# A nanobody against a Hyphomonadaceae helix-turn-helix regulator

## The starting design

The starting design is a nanobody (VHH) set against a helix-turn-helix transcriptional regulator from Hyphomonadaceae.

Target: MTRKPDPSVDYQIGQRIRSARIEASMTQSDLGQALGCSSQQIHKYERGSNRVSAGTLFIIAEALGQNLEWFFLDAKKPDAVQFSGSYQIH

Starting nanobody: QVQLVETGGGLVQAGGSLRLSCAASGNIARLSRMGWYRQAPGKQRELVAAITRIGMEIYADSVQGRFTISRDNAKNAVYLQMNSLTPEDTAVYFCNALVRGPDGTGPAERYWGQGTQVTVSS

In silico complex, binder last:
Amino acid sequence: MTRKPDPSVDYQIGQRIRSARIEASMTQSDLGQALGCSSQQIHKYERGSNRVSAGTLFIIAEALGQNLEWFFLDAKKPDAVQFSGSYQIH
Amino acid sequence: QVQLVETGGGLVQAGGSLRLSCAASGNIARLSRMGWYRQAPGKQRELVAAITRIGMEIYADSVQGRFTISRDNAKNAVYLQMNSLTPEDTAVYFCNALVRGPDGTGPAERYWGQGTQVTVSS
Repeated sequence: MTRKPDPSVDYQIGQRIRSARIEASMTQSDLGQALGCSSQQIHKYERGSNRVSAGTLFIIAEALGQNLEWFFLDAKKPDAVQFSGSYQIH
Repeated sequence: QVQLVETGGGLVQAGGSLRLSCAASGNIARLSRMGWYRQAPGKQRELVAAITRIGMEIYADSVQGRFTISRDNAKNAVYLQMNSLTPEDTAVYFCNALVRGPDGTGPAERYWGQGTQVTVSS
């Protein structure tokens, strides 16, 4: 079953992959070697149009020398987290 | 801070071999990926090879099959065996190290050696 990318979370992960890859002076082909995939697949991850599995992201983090957590920590939760102070919790 | 010390550059004839070494010291507790980049005059710095703490190796297409990277985690050192050298491999080679942020919120810090010249004559 294929799920659509989550625009807010998947875009952030993709943007961070791209930023870290460029900082490392790596091509999309270089990163694709580490994952065993094509540069086109890397492009889709970076755009957020393909969801990155946890296992794939672990390999990406290793190849780029980044903490795995860094790809997630600024990701926004659904609006419920931001509205917790606006609702009565019973 | 992290210090990187490269050795092993020099002049070699085409078809020859060289071995580069780089050792990291200083604040290395979160040392992650290490590797080698090169820069020829008038060109951008490019990845040559990298190796992670768990031994994942990454190579540029132009060096695949000719160069081998290895790492000694106990010594925090990385080595590049360069075989079948051609004049196109002539460049300054820079050791690179990435150090993960302590709390995971910032990007990894990048450190560079001073570079070592590799010259391959025809």

All structures and binding outcomes here are computed, not measured. Numbering is sequential along each chain, not by an antibody scheme.

The nanobody's CDR2 lies across target Met26, Ala34, Glu62 and Ala63, while CDR1 reaches the backbone of Ala63 and Gly65. CDR3 follows the target's Gly65–Asn67 loop and also touches Glu23, Trp70 and Leu73. Framework residues Tyr37 and Leu47 meet target Ala24, Ser25 and Asp30. Each step makes swaps in the template, the best design so far.

## Around target Glu62 and Ala63

Step 1 combines R33Y, R53S and R110P. Arg33 in CDR1 hydrogen-bonds to the backbone of target Ala63, Arg53 in CDR2 grazes Glu62, and Arg110 in CDR3 bonds to Glu23's backbone. Seemingly, the variant's predicted affinity is lower than the template's. Tyr33 only packs on target Ala63 and Gly65, Ser53 stays marginal, and Pro110 loses steady contact. Lost hydrogen bonds or positive charge could be responsible, but no single swap can be blamed.

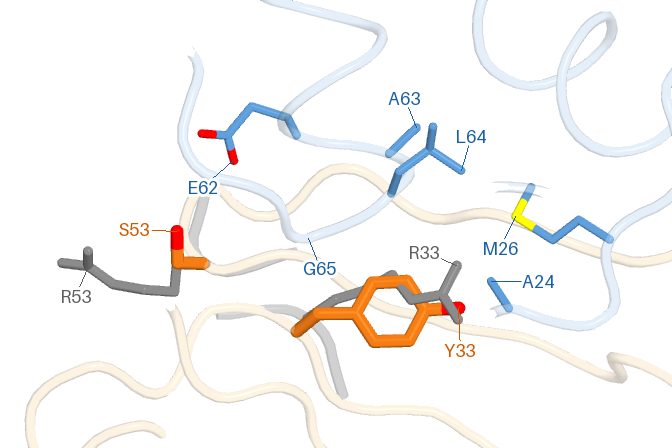
R33Y and R53S near target Glu62, Ala63 and Gly65, with old side chains gray, new ones orange and target residues blue. Dashes in these pictures mark polar contacts in a single prediction; some don't hold up in repeat predictions, and the text doesn't count them.

Step 2, I54V, shortens a CDR2 side chain that packs on target Glu62. The model expects binding to hold roughly steady. Val54 hardly reaches Glu62, suggesting that this packing contributes little.

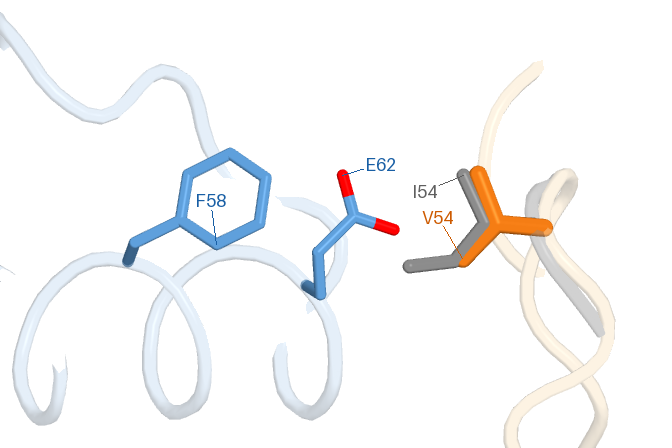
I54V beside target Phe58 and Glu62.

Step 3 is M56L, in CDR2, where methionine lies against target Ile59 and Ala63. Our model suggests that it enhances recognition, and the variant becomes the template. Leu56 keeps only the Ala63 contact, while binder Asp61 gains a hydrogen bond to target Ser29. The less flexible leucine may settle more readily on this nonpolar patch.

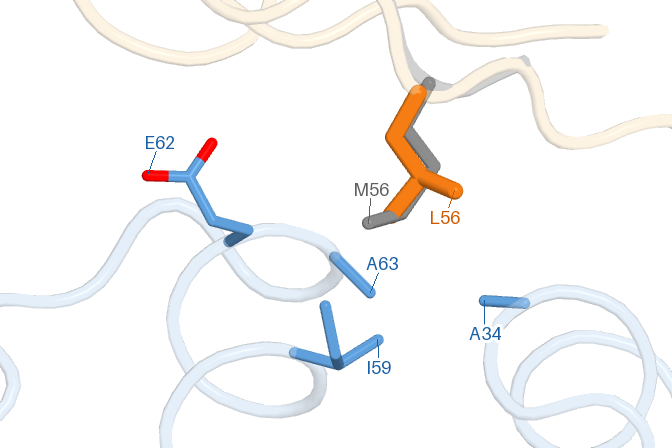
M56L near target Ala34, Ile59 and Ala63.

## The target's Gly65 loop and its flanks

Step 4, L98N, replaces a CDR3 leucine that now only brushes target Leu64 and Gly65. Introduced into the template, it produces little net change in predicted binding. Asn98 hydrogen-bonds to the backbone of both, but binder Thr52 and Asp61 lose their bonds to the target, so gains and losses may cancel.

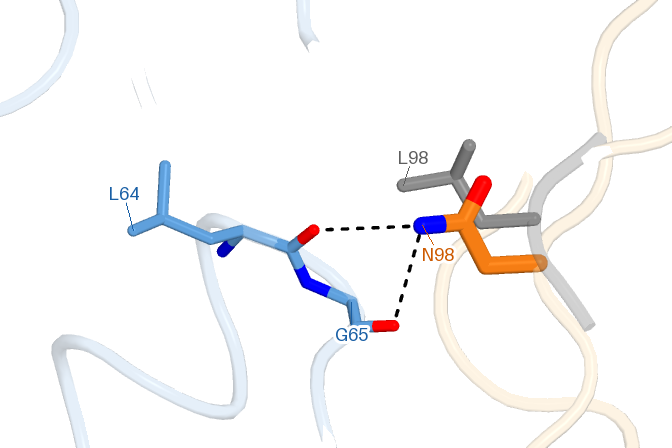
L98N beside target Leu64 and Gly65.

Step 5, G104L, adds a side chain where CDR3 skims target Asn67, Glu69 and Trp70. In this variant, predicted recognition improves over the template, so Leu104 is carried forward. It packs on target Glu69, while binder Arg100 bonds to Gln66's backbone and the backbone of binder Asp103 bonds to Asn67. Replacing flexible glycine probably steadies the loop as well as adding surface.

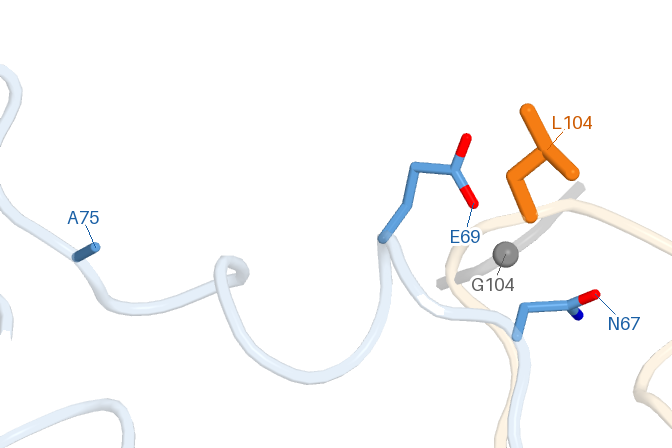
G104L near target Asn67, Glu69 and Ala75.

## The CDR1 and CDR2 face

Step 6, T52S, trims a CDR2 threonine that packs on and hydrogen-bonds to target Glu62. Under this swap, computed affinity hardly moves. Ser52 keeps the packing without the bond, which therefore looks dispensable.

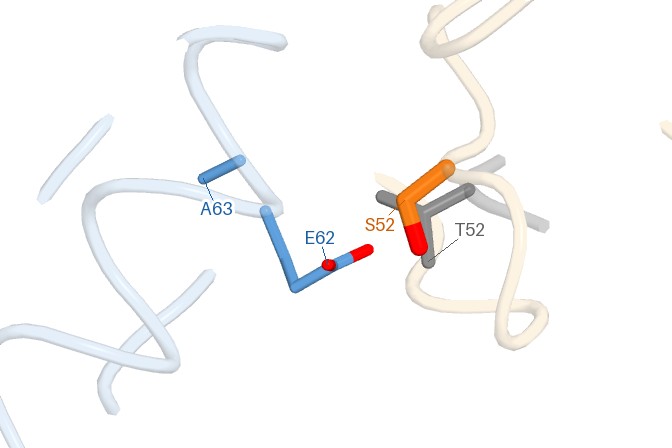
T52S beside target Glu62 and Ala63.

Step 7 pairs R33D with L104F, replacing the arginine bonded to target Ala63 and the leucine on Glu69. Predicted affinity appears far lower than the template's. The model cannot place the variant reliably, so its contacts are unknown. Aspartate near target Glu62 and backbone carbonyls may be repelled, though the bulkier Phe104 could also contribute.

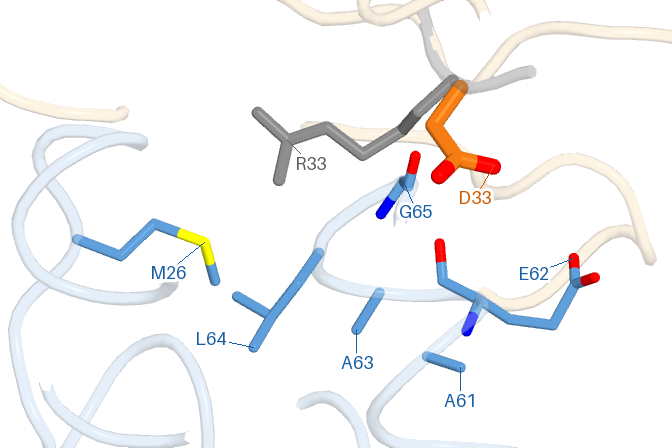
R33D, with the variant laid onto the earlier design's pose, near target Glu62, Ala63 and Gly65.

Step 8 combines T52V and L98I, at the residues touching target Glu62 and Gly65, respectively. For this pair, the model expects binding to stay about level. Both new side chains keep the packing. Val52 cannot hydrogen-bond to Glu62, and binder Arg100 loses its salt bridge to it, so neither interaction seems essential.

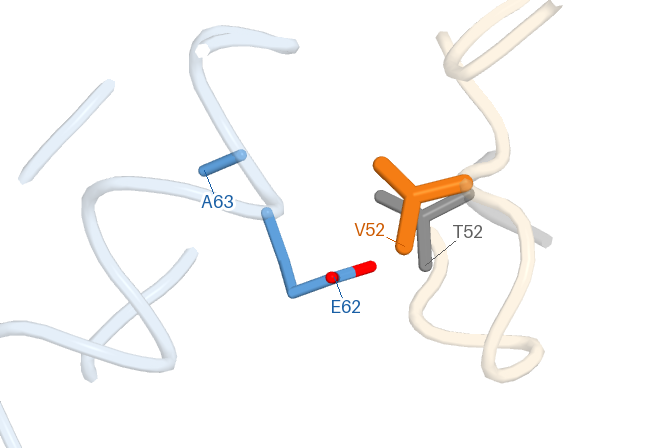
T52V beside target Glu62 and Ala63.

Step 9 makes R33Q alone, again at the residue bonded to target Ala63. Our model suggests that it hinders recognition. Gln33 keeps the bond, so that alone cannot explain arginine's advantage. Positive charge may suit this acidic surface, although the variant also brings binder Asp61 close to the like-charged target Asp30.

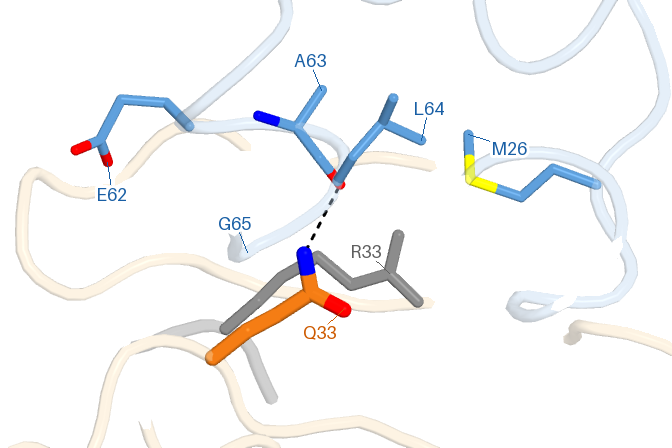
R33Q near target Glu62, Ala63 and Gly65.

Step 10, I54F, enlarges a side chain now resting on target Phe58 and Glu62. In the template, it produces essentially no change in modelled binding. Phe54 keeps both contacts and adds a bond from its backbone to Glu62. With valine also tolerated, size seems to matter little here.

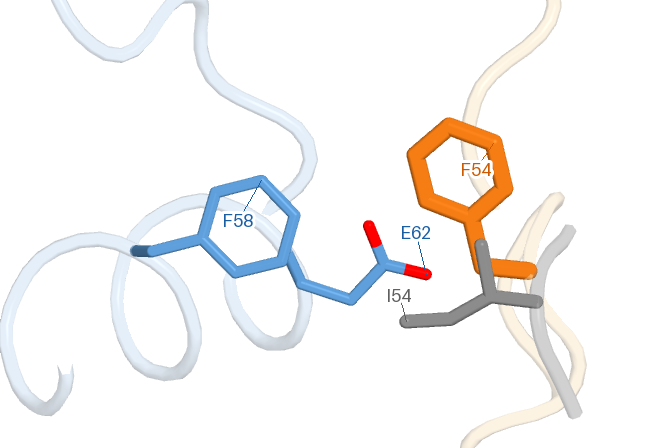
I54F beside target Phe58 and Glu62.

Step 11, Y59E, changes a CDR2 tyrosine that only grazes target Gln33. Predicted recognition is about equal to the template's. Glu59 is just as peripheral, which probably explains why the new charge is tolerated.

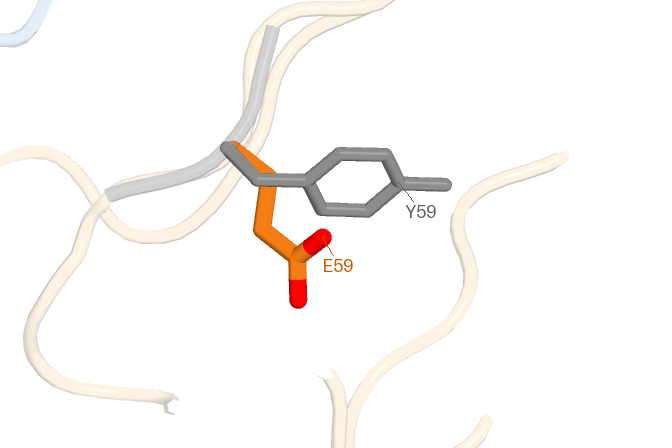
Y59E, with no target residue close enough to be drawn.

Step 12 pairs I58Y with L98I. Ile58 in CDR2 packs on target Met26, Ala34 and Ala63, and Leu98 on Gly65. Under these swaps, predicted affinity moves upward, and both enter the template. Tyr58 keeps the packing, reaches target Gln33 and hydrogen-bonds to Ala63's backbone, while binder Arg33 loses its bond there. Ile98 simply stays on Gly65, making tyrosine the likelier contributor.

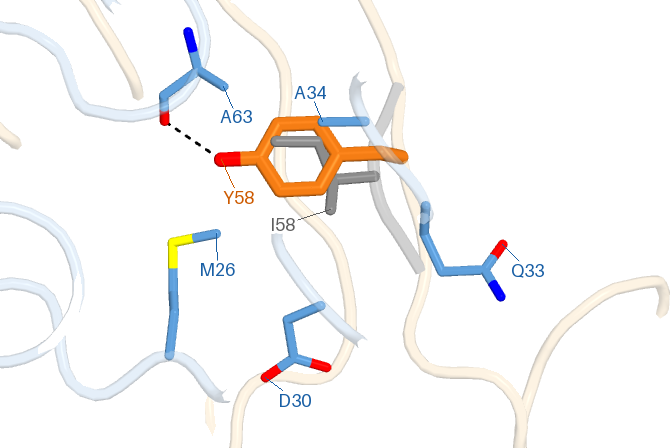
I58Y among target Met26, Gln33, Ala34 and Ala63.

## Along CDR3

Step 13 combines E57S, A108S and R110H. Glu57 in CDR2 has no steady contact, Ala108's backbone bonds to target Gln66, and Arg110 forms a backbone hydrogen bond and a salt bridge with Glu23. Seemingly, computed affinity is higher than the template's, and all these swaps are kept. Ser108 adds hydrogen bonds to target Gln66 and Gly65's backbone, His110 packs on Glu23 and Ala24, and Ser57 stays clear. The serine's bonds or the removal of Glu57's negative charge may help, but neither is isolated.

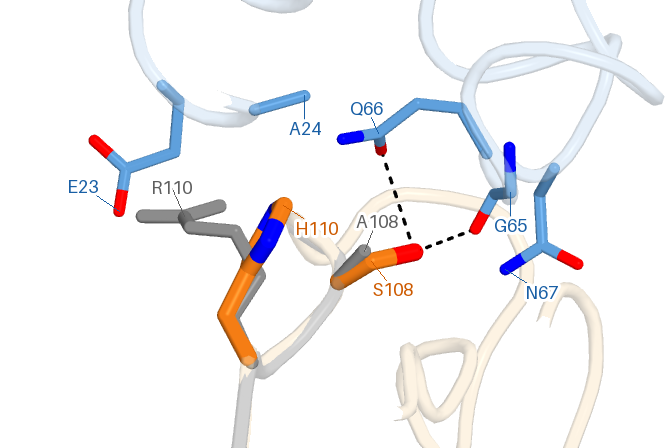
R110H and A108S near target Glu23, Ala24, Gly65 and Gln66.

Step 14 makes R100Y and T105F, where arginine packs on target Gln66 and Asn67 and threonine on Leu73. The model expects binding to remain much the same. The rings keep those contacts, with Tyr100 adding target Gly65 and Phe105 adding Glu69. This extra packing on largely polar surface apparently brings little.

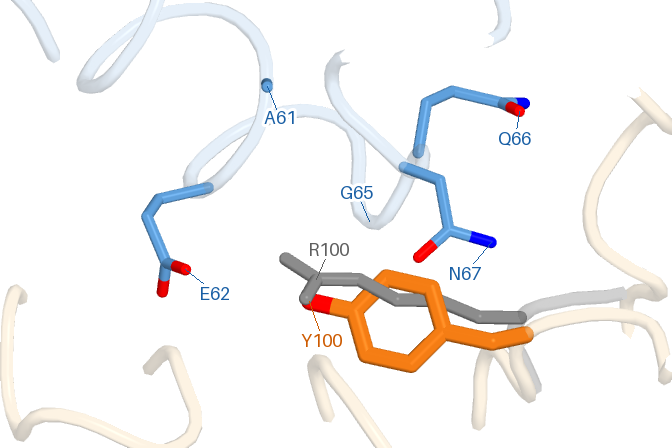
R100Y along target Gly65, Gln66 and Asn67.

## CDR2 between the target helices

Step 15 combines T52D, I54F and Y58W. Thr52 bonds to target Glu62, Ile54 rests on Phe58 and Glu62, and Tyr58 packs around Met26 and bonds to Ala63. Our model suggests that the combination greatly hinders recognition. Asp52 puts negative charge beside target Glu62, and Trp58 packs like tyrosine but lacks its hydrogen bond. Phe54 keeps its contacts and was tolerated earlier, so the other swaps are the likelier causes.

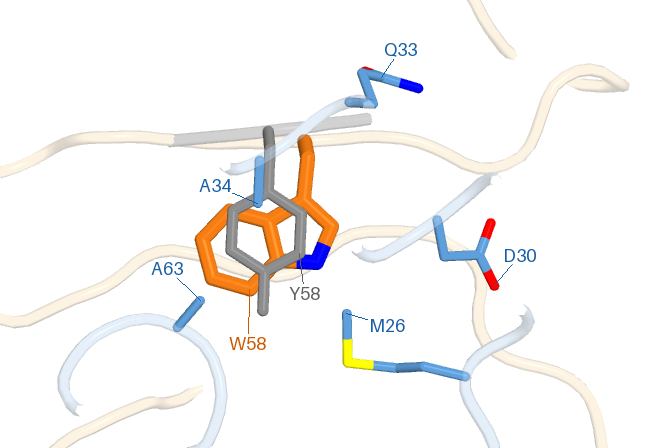
Y58W among target Met26, Gln33, Ala34 and Ala63.

Step 16, Y58I, restores isoleucine in place of the tyrosine contacting target Met26, Gln33, Ala34 and Ala63. Introduced into the template, it produces a loss in predicted binding. Ile58 packs only on Ala34 and Ala63, and binder Arg33 regains its Ala63 bond without making up the difference. This isolates tyrosine's benefit, which probably comes from combining a broad ring with a hydroxyl.

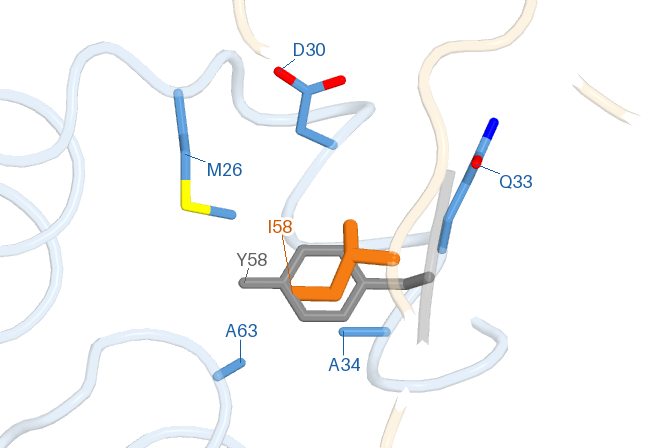
Y58I near target Met26, Ala34 and Ala63.

## The whole interface

The best design comes from step 13 and carries M56L, E57S, I58Y, L98I, G104L, A108S and R110H. Its interface is modelled with confidence, and it is predicted to bind far better than the start.

Final nanobody: QVQLVETGGGLVQAGGSLRLSCAASGNIARLSRMGWYRQAPGKQRELVAAITRIGLSYYADSVQGRFTISRDNAKNAVYLQMNSLTPEDTAVYFCNAIVRGPDLTGPSEHYWGQGTQVTVSS

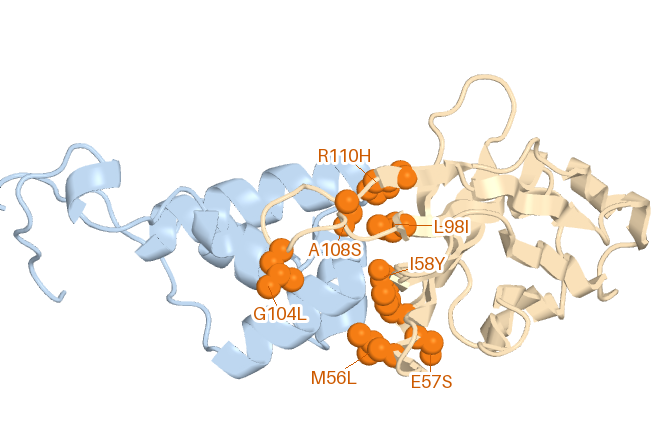
The final complex, with the target pale blue, the binder pale orange and side chains that differ from the start as orange spheres.

The predictions favor tyrosine at binder position 58, covering target Met26, Gln33 and Ala34 and bonding to Ala63, with leucine nearby at 56. In CDR3, they favor Leu104 against target Glu69 and, as a group with Ser57, a small hydrogen-bonding serine at 108 on the Gly65 loop and His110 beside Glu23. Framework Tyr37 and Leu47 remain in contact but are untested.

Binder position 52 tolerates small uncharged side chains, 54 accepts nonpolar ones of varied size, and 59 and 98 are permissive. The predictions argue against replacing Arg33, even though it makes no steady contact in the final model, and against losing tyrosine at 58. Aspartate at 33 or 52, near target Glu62, also looks best avoided, though each appears only alongside other swaps.